The target is peptide-methionine (S)-S-oxide reductase, and the binder is a minibinder of 65 residues.

Target sequence (possibly one domain of the protein): MSPATATALTEKATFGAGCFWGTEHIFNKHFKNAGIISTKVGFMGGELENPSYKQVKTGTTNHAEVCEIIFDPTQVSFERLTDFFYSMHDPTTLNEQGPEDIGTQYRSAIFYHNDEQKAIAERVTKQVQEKHLPNTPIVTTLEPATTFFDAEDYHQFYLENNPDGYACPTHYLRW

Starting binder: LPSNRAIMDLAADLHDRLGPAAIRRFFRAVAEIMRAYRRRGGPGNDAETRRRLDRLLREFRRLLQ

The two are predicted to dock like this:
Amino acid sequence: MSPATATALTEKATFGAGCFWGTEHIFNKHFKNAGIISTKVGFMGGELENPSYKQVKTGTTNHAEVCEIIFDPTQVSFERLTDFFYSMHDPTTLNEQGPEDIGTQYRSAIFYHNDEQKAIAERVTKQVQEKHLPNTPIVTTLEPATTFFDAEDYHQFYLENNPDGYACPTHYLRW
Amino acid sequence: LPSNRAIMDLAADLHDRLGPAAIRRFFRAVAEIMRAYRRRGGPGNDAETRRRLDRLLREFRRLLQ
Repeated sequence: MSPATATALTEKATFGAGCFWGTEHIFNKHFKNAGIISTKVGFMGGELENPSYKQVKTGTTNHAEVCEIIFDPTQVSFERLTDFFYSMHDPTTLNEQGPEDIGTQYRSAIFYHNDEQKAIAERVTKQVQEKHLPNTPIVTTLEPATTFFDAEDYHQFYLENNPDGYACPTHYLRW
Repeated sequence: LPSNRAIMDLAADLHDRLGPAAIRRFFRAVAEIMRAYRRRGGPGNDAETRRRLDRLLREFRRLLQ
């Protein structure tokens, strides 16, 4: 008899916060060697299979620009990542993240990968709303995670060549 | 400084119309401008960097004509 006791060593989190270059950059900047194992940028939430950047940019696919995060849950929790997600962008502007990123593809979104993540996201959203944004409704969507579609490889190449980059104007820590 | 969106949009067009060599040249040129910007202390010296980026964008957009 073999016990099936192995705990998953990694967990996945998927966030949309506007420009996925900026989202990936700020998570890596703050969690390098602190529990994030890897990140990728891509698209999630629409029905179009294998979308291109140009197709998503039309705002007609319902895909969001997202950052997929693989993390070690013994070093950083989904709760901590969700609080950080809220602190690093404006979650109160419906389908936009700054003046150049307007459309459903730039929506503030949490894509939960299981029921526990959904519950955590709901709880953290309420806490952030009450503590940090008492007068302005959070419009972040909480959506079930679906297929993650990789963005084109040149989007990943840019991030390699500009590791310090310059941030999108709305991507900074608010707490 | 300008958002990443202008850079991303042009990169997509360069990739589709001219292929990966053009996009590599473009990204390297962007990185060089941004490295110089950071060396000069970054924020507070944006006007020259914006002018250099705008010129770069115009030069690469011309390749798509």

Nothing here was tested at the bench: the structures, the contacts and every effect on binding come from a model's predictions.

## A6R with A12L

Both replacements fell in the binder's first helix. Ala6 had no steady contact with the target, while Ala12 lay against the target's Tyr53 and Lys54. What A6R and A12L produced together, where the target is concerned, was much weaker predicted binding. The incumbent, still the starting design, stayed in place. The model gave no reliable placement for either new side chain, so the contacts cannot explain the drop. Both new residues are larger than alanine, and crowding is one possible inference, but the pair cannot be separated.

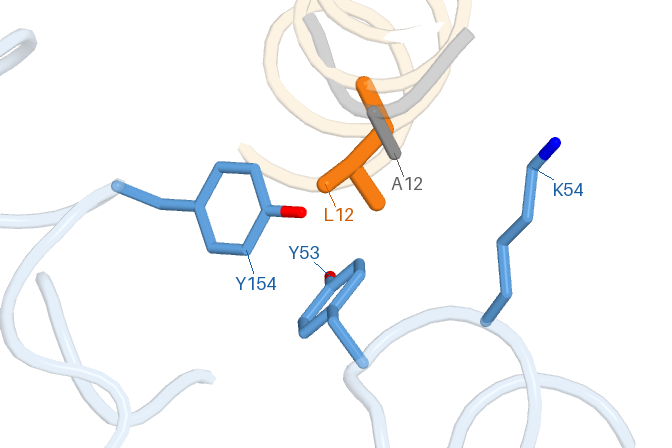
Close-up of A12L with the target's Tyr53, Lys54 and Tyr154; the old side chain is gray, the new one orange and the target's residues blue. The close-ups each come from a single predicted structure, whose polar contacts are dashed; the description keeps to bonds found in a majority of the models.

## N4P with I23V

Asn4, in the loop before helix 1, touched the target's Cys19 and Trp21. Ile23, in helix 2, rested on the target's Tyr154. According to the prediction, the N4P and I23V variant bound the target better than the running best, so both replacements were carried forward. Pro4 kept Trp21 and added the target's Tyr166 and Cys168, while Val23 held on to Tyr154. Elsewhere, the binder's Ser3 now met Glu100, and its Arg38 formed a salt bridge with Asp164. A nonpolar proline plausibly suits the aromatic residues around position 4, but the gain belongs to the pair.

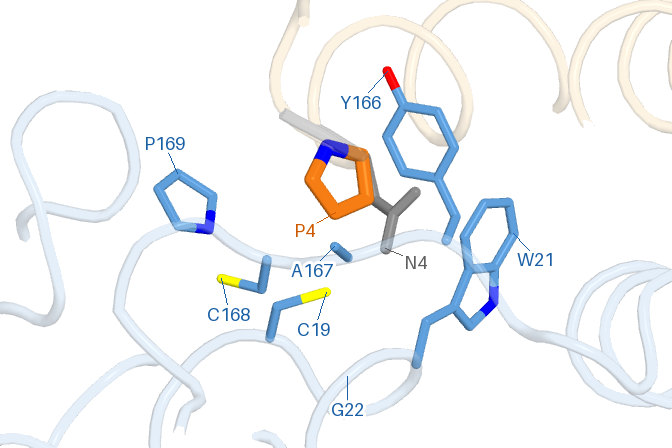
Close-up of N4P with the target's Cys19, Trp21, Gly22, Tyr166, Ala167, Cys168 and Pro169.

## A31N

Ala31, in helix 2, only grazed the target's Asn161 and Asn162. With A31N, predicted binding improved by a large margin, and the mutant became the new incumbent. Asn31 hydrogen-bonded to the target's Asn162 and also touched Asp164. In the binder's opening loop, Pro2 now met Glu100, and Ser3 made a backbone hydrogen bond to Glu100 and another hydrogen bond to Asp101. A few contacts from Ser3, Ala12 and Arg24 disappeared in exchange. The likely reason is that a polar side chain suits this polar patch better than alanine's small nonpolar one.

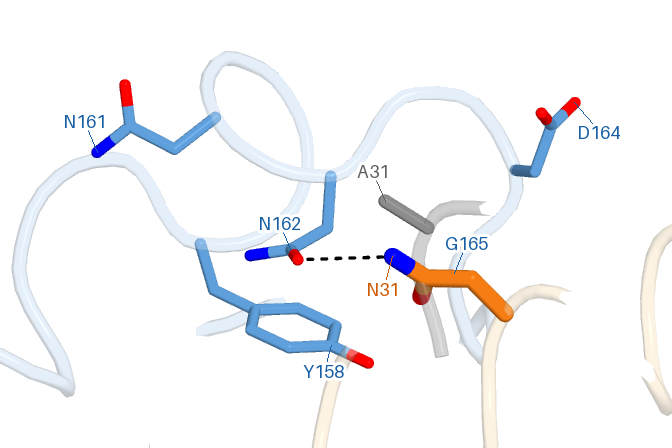
Close-up of A31N with the target's Tyr158, Asn161, Asn162, Asp164 and Gly165.

## M8E

Met8, in helix 1, sat among the target's Cys19, Phe20, Trp21, Tyr53 and His155. Due to M8E, the interaction was, by prediction, severely undermined, and the incumbent remained. Glu8 still touched Trp21 and Tyr53, and hydrogen-bonded to Tyr53, but its contacts with Cys19, Phe20 and His155 were gone. It also came close to the target's Glu65, which carries the same negative charge. The inference is that one new hydrogen bond did not pay for putting a charge in a largely nonpolar, aromatic setting.

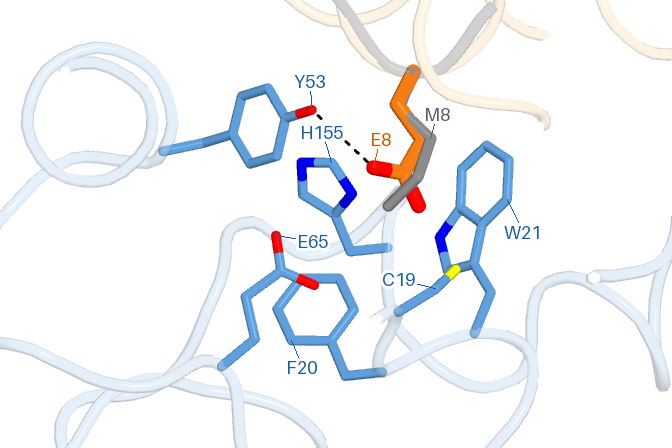
Close-up of M8E with the target's Cys19, Phe20, Trp21, Tyr53, Glu65 and His155.

## H15M with P43R

His15, in helix 1, touched the target's Tyr154. Pro43, in a loop, had no steady contact with the target. Owing to H15M and P43R, the complex was predicted to weaken greatly, and neither replacement was kept. Met15 still lay against Tyr154, and Arg43 found nothing steady to hold. The visible losses were in the opening loop, where Pro2 let go of Glu100, and Ser3 gave up its hydrogen bonds to Glu100 and Asp101. The contacts do not show which replacement was responsible.

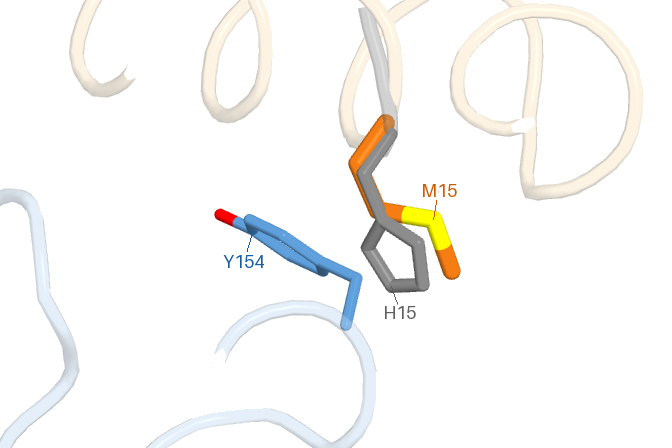
Close-up of H15M with the target's Tyr154.

## L1M with V30L

Leu1, at the start of the binder, brushed the target's Tyr166 and Pro169. Val30, in helix 2, sat firmly against Tyr166. What L1M and V30L produced, where the target is concerned, was far weaker predicted binding, so the incumbent stood. Met1 had no steady contact, and Leu30 only skimmed Tyr166. Asn31 gained a hydrogen bond to the backbone of the target's Asn161, but Pro2 lost Glu100, and Ser3 lost its hydrogen bonds, keeping only a looser contact with Glu100. Leucine is slightly larger than valine and may fit less well here, though the paired edit at position 1 leaves that unsettled.

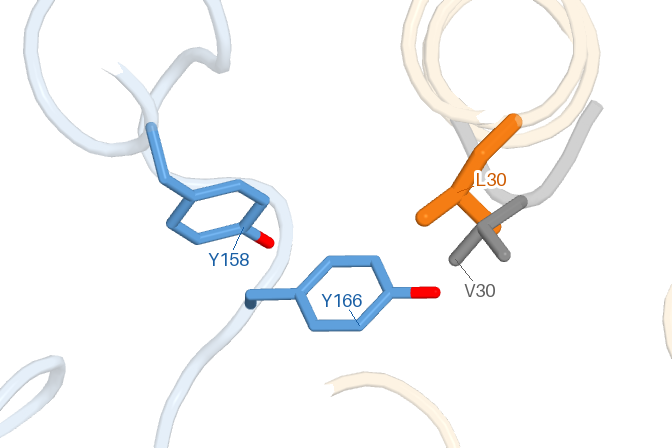
Close-up of V30L with the target's Tyr158 and Tyr166.

## L1I with F27H

Leu1 again had only its light contact with Tyr166 and Pro169. Phe27, in helix 2, reached the target's Trp21, Tyr154, Tyr158 and Asn162. According to the prediction, the L1I and F27H variant bound the target far worse than the running best, and it was set aside. Ile1 settled against Tyr166, but His27 kept only Tyr158. The contacts of Pro2 and Ser3 with Glu100 and Asp101 also went. Histidine is smaller and more polar than phenylalanine, which probably suits this aromatic surface less, although two replacements were made at once.

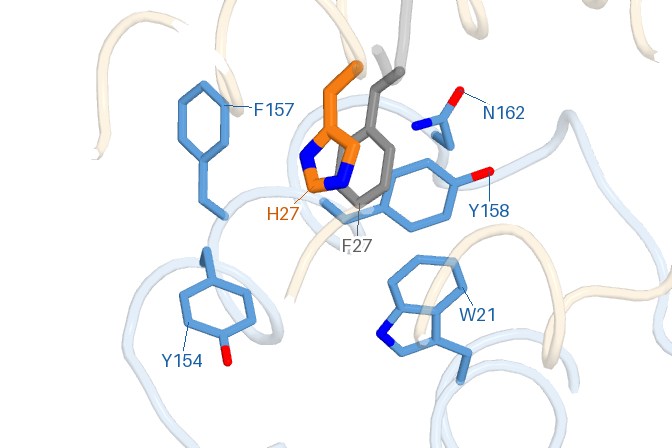
Close-up of F27H with the target's Trp21, Tyr154, Phe157, Tyr158 and Asn162.

## A22M

Ala22, in helix 2, had no steady contact with the target. With A22M, predicted binding held about steady, and the incumbent was retained. Met22 made no steady contact either. The simplest inference is that a side chain that does not meet the target has little direct influence on binding, even when it grows considerably.

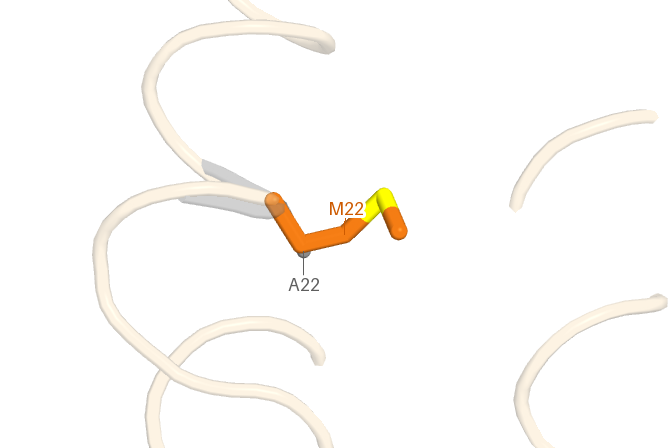
Close-up of A22M, where no target residue is close enough to be drawn.

## F27N

This mutant changed Phe27 alone, the helix 2 residue in contact with the target's Trp21, Tyr154, Tyr158 and Asn162. Due to F27N, the interaction was predicted to be badly undermined, and the incumbent stayed. Asn27 touched only Tyr158, and the neighboring Val23 lost its contact with Tyr154. Ser3 picked up a further contact with Glu100, with no sign that it compensated. Asparagine is small and polar, so it likely cannot replace the broad nonpolar contact of phenylalanine.

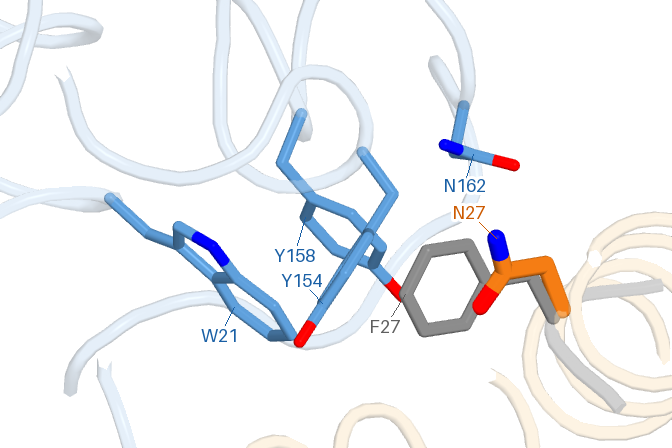
Close-up of F27N with the target's Trp21, Tyr154, Tyr158 and Asn162.

## D9E

Asp9, in helix 1, hydrogen-bonded to the target's Tyr53 and formed a salt bridge with Lys57. Owing to D9E, the complex was expected to weaken greatly, and the replacement was not carried forward. Glu9 kept the salt bridge but lost the hydrogen bond to Tyr53. Nearby, Arg5 lost its own hydrogen bond to Tyr53 and its salt bridge with Glu65, gaining a hydrogen bond to the backbone of Glu100. Pro2 also left Glu100. Since the charge was unchanged, glutamate's extra length is the likely problem.

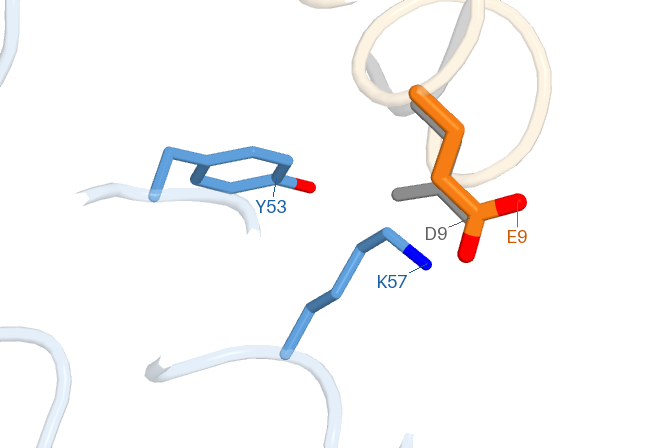
Close-up of D9E with the target's Tyr53 and Lys57.

## A11P

Ala11, within helix 1, rested on the target's Tyr154. What A11P produced, where the target is concerned, was much weaker predicted binding, and the incumbent held its place. The model offered no dependable placement for the mutant, so its contacts cannot be read. Proline generally fits poorly inside a helix, and a disturbed helix 1, which carries many of the binder's contacts, is a reasonable inference.

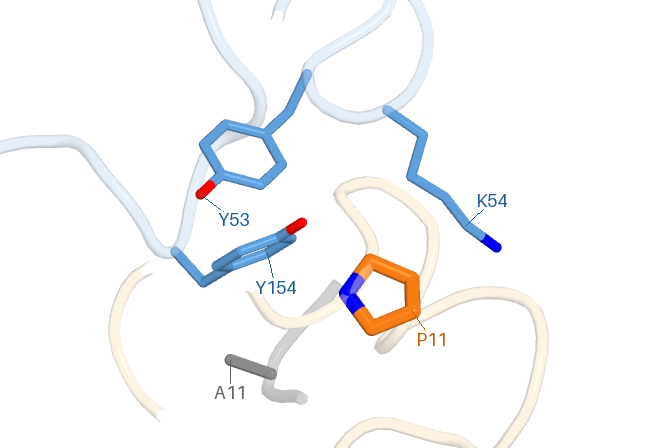
Close-up of A11P, the variant laid onto the earlier design's pose, with the target's Tyr53, Lys54 and Tyr154.

## R5K with F27L

Arg5, at the start of helix 1, hydrogen-bonded to the target's Tyr53 and Tyr106 and formed salt bridges with Glu65 and Asp101. Phe27 had its usual four partners, Trp21, Tyr154, Tyr158 and Asn162. According to the prediction, the R5K and F27L variant bound the target far worse than the running best, which therefore remained. Lys5 made none of arginine's contacts and sat near the target's Lys57, another positive charge. Leu27 kept only Trp21. New contacts from Ser3, Arg24 and Asn31 did not offset this. Both replacements gave up contacts, so the blame cannot be divided.

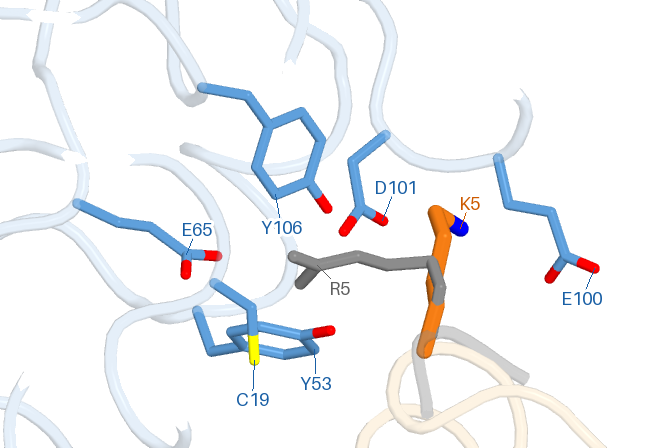
Close-up of R5K with the target's Cys19, Tyr53, Glu65, Glu100, Asp101 and Tyr106.

## D9F

Here Asp9, with its hydrogen bond to the target's Tyr53 and salt bridge with Lys57, gave way to an aromatic residue. With D9F, binding was predicted to weaken greatly, and the incumbent was unchanged. Phe9 lay against both Tyr53 and Lys57, but the hydrogen bond and the salt bridge were gone. Pro2, Pro4 and Met8 each lost a contact as well, while Ser3 gained a hydrogen bond to Glu100. The likely reason is charge: phenylalanine has none to pair with Lys57.

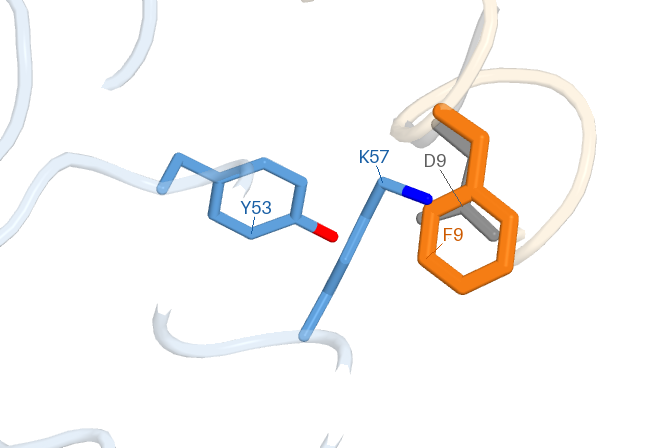
Close-up of D9F with the target's Tyr53 and Lys57.

## M8W with A12F

Met8 nestled among the target's Cys19, Phe20, Trp21, Tyr53 and His155, and Ala12, one turn further along helix 1, touched Tyr53 and Lys54. Due to M8W and A12F, the interaction was, by prediction, heavily undermined, and both were dropped. No trustworthy placement emerged for either new side chain, so there are no contacts to compare. Both replacements are bulkier than the residues they displaced, which may have crowded the interface, but nothing here tells their effects apart.

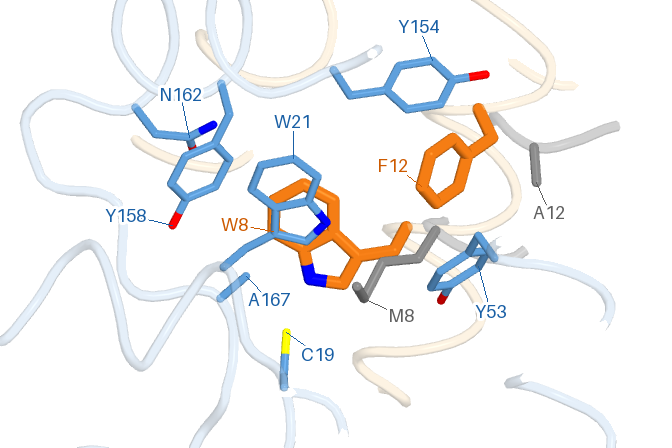
Close-up of M8W and A12F with the target's Cys19, Trp21, Tyr53, Tyr154, Tyr158, Asn162 and Ala167.

## S3D with F27I

Ser3, in the opening loop, made a backbone hydrogen bond to the target's Glu100 and another hydrogen bond to Asp101. Phe27 touched Trp21, Tyr154, Tyr158 and Asn162. Owing to S3D and F27I, the complex was predicted to weaken severely, and the incumbent survived. Asp3 still touched Glu100, but now as one negative charge beside another. Ile27 met Phe157 and Tyr158 only. Arg38 gained a hydrogen bond to Asn162, while Pro2, Pro4 and Met8 lost contacts. Charge repulsion at position 3 and lost aromatic contact at position 27 are both plausible causes.

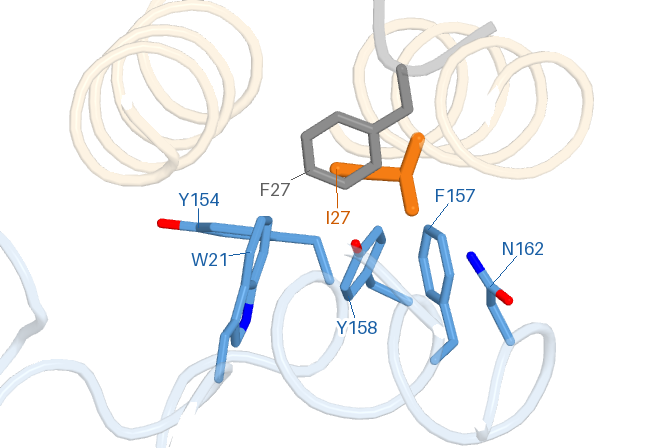
Close-up of F27I with the target's Trp21, Tyr154, Phe157, Tyr158 and Asn162.

## M8F

Met8 was replaced on its own, giving up a side chain in contact with the target's Cys19, Phe20, Trp21, Tyr53 and His155. What M8F produced, where the target is concerned, was far weaker predicted binding, so methionine stayed. The model did not settle on a credible placement, and the contacts therefore leave the result unexplained. Phenylalanine is nonpolar too, so being nonpolar does not seem to be enough at this position; its rigid ring may simply fit less well.

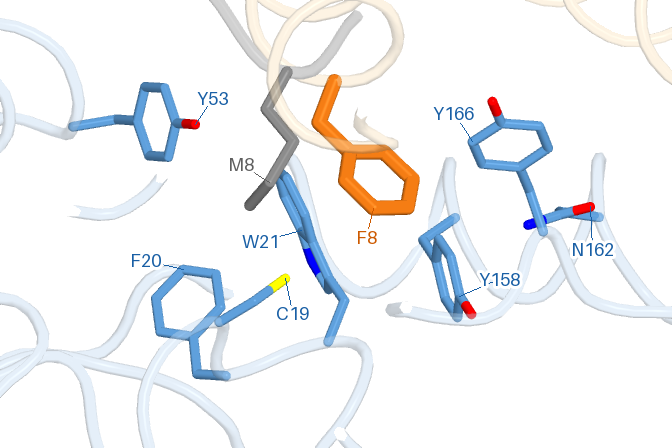
Close-up of M8F with the target's Cys19, Phe20, Trp21, Tyr53, Tyr158, Asn162 and Tyr166.

## P2N with H15V

Pro2, in the opening loop, touched the target's Glu100 and made a backbone hydrogen bond to Tyr166. His15, in helix 1, touched Tyr154. According to the prediction, the P2N and H15V variant bound the target far worse than the running best, and neither replacement was adopted. Asn2 merely grazed Tyr166, whereas Val15 kept Tyr154. Ser3 lost its hydrogen bonds to Glu100 and Asp101, and Pro4 lost Cys19. The losses cluster in the loop around position 2, but with two edits that is only a hint.

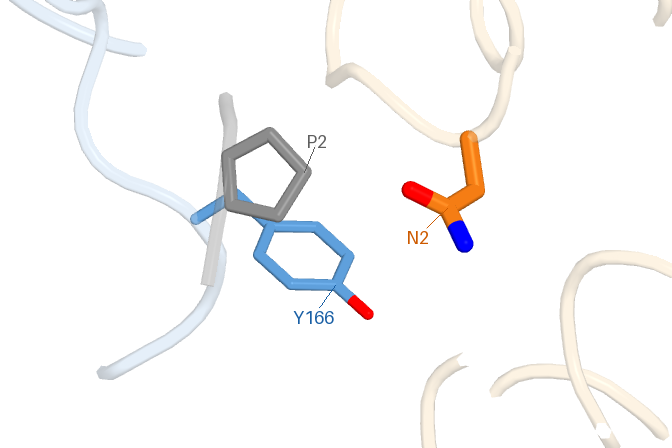
Close-up of P2N, the old binder laid onto the new pose, with the target's Tyr166.

## R5W

Arg5 was replaced alone, putting at stake its hydrogen bonds to the target's Tyr53 and Tyr106 and its salt bridges with Glu65 and Asp101. With R5W, predicted binding weakened by a large margin, and the incumbent kept its arginine. The new side chain had no reliable placement, so its contacts cannot be described. A plausible reason is that tryptophan has no positive charge to offer the two acidic residues.

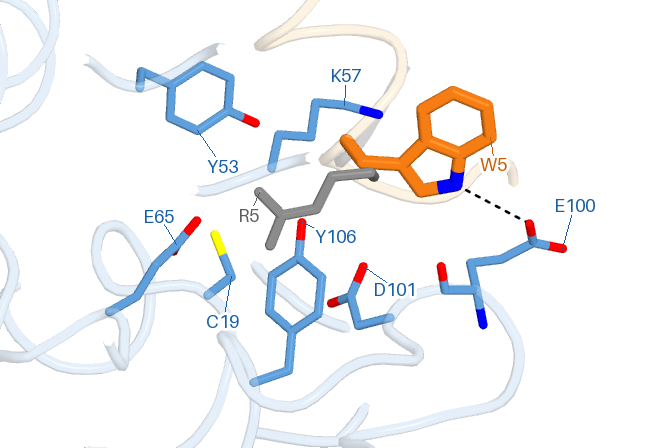
Close-up of R5W with the target's Cys19, Tyr53, Lys57, Glu65, Glu100, Asp101 and Tyr106.

## R5V

The same arginine, with the same hydrogen bonds and salt bridges, was exchanged for a small nonpolar residue. Due to R5V, the interaction was predicted to be undermined, plainly though not drastically, and the incumbent was kept. Val5 only skimmed the target's Tyr53, Lys57, Asp101 and Tyr106. Pro2 lost its contact with Glu100, while Ser3 gained one. Valine is uncharged, so the loss of both salt bridges is the likely reason.

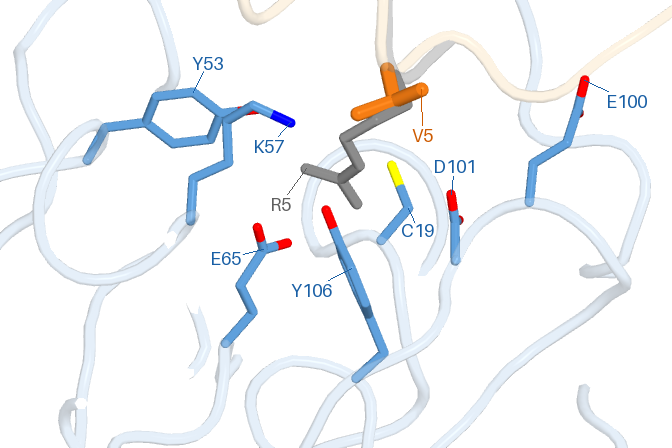
Close-up of R5V with the target's Cys19, Tyr53, Lys57, Glu65, Glu100, Asp101 and Tyr106.

## The overall best

The best design was the one carrying N4P, I23V and A31N, and it was predicted to bind far better than the starting binder.

Best binder: LPSPRAIMDLAADLHDRLGPAAVRRFFRAVNEIMRAYRRRGGPGNDAETRRRLDRLLREFRRLLQ

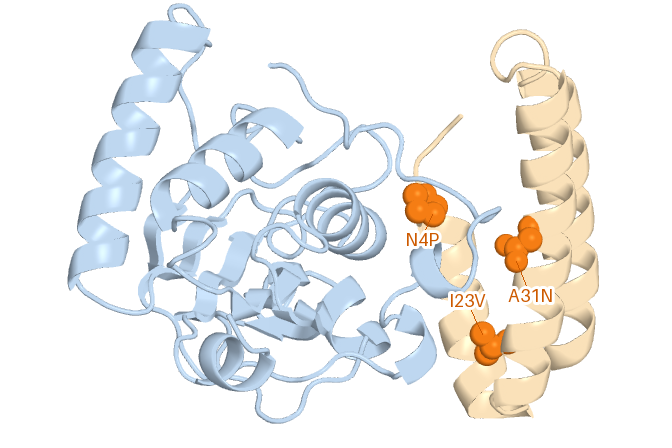
The whole final complex, with the target pale blue, the binder pale orange and the side chains that differ from the start shown as orange spheres.

## What this target wants from a binder

The predictions favor a binder whose first helix combines charge with a nonpolar center. Position 5 wants arginine, facing the target's Glu65 and Asp101: valine and tryptophan each did worse alone, and lysine did worse alongside another edit. Position 9 wants aspartate, which serves both Tyr53 and Lys57; neither a longer acid nor an aromatic ring replaced it. Position 8 wants methionine among Cys19, Phe20, Trp21, Tyr53 and His155. Glutamate and phenylalanine both failed there alone, in prediction.

On helix 2, position 27 wants phenylalanine against Trp21, Tyr154 and Tyr158. Asparagine alone was much worse, and histidine, leucine and isoleucine also fell short, each with a second edit. Position 31 favors asparagine, close to Asn162 and Asp164.

In the opening loop, proline at position 4 looks favorable beside Trp21, Tyr166 and Cys168, though it arrived together with I23V. Pro2 and Ser3 appear worth keeping near Glu100 and Asp101, and an acid at position 3 looks risky, but both were tested only in pairs.

The predictions advise against proline at position 11, inside helix 1. They also give reason for caution about larger residues at position 12, where leucine and phenylalanine each came with another change. Position 22, away from the target, appears free to vary, at least as far as methionine.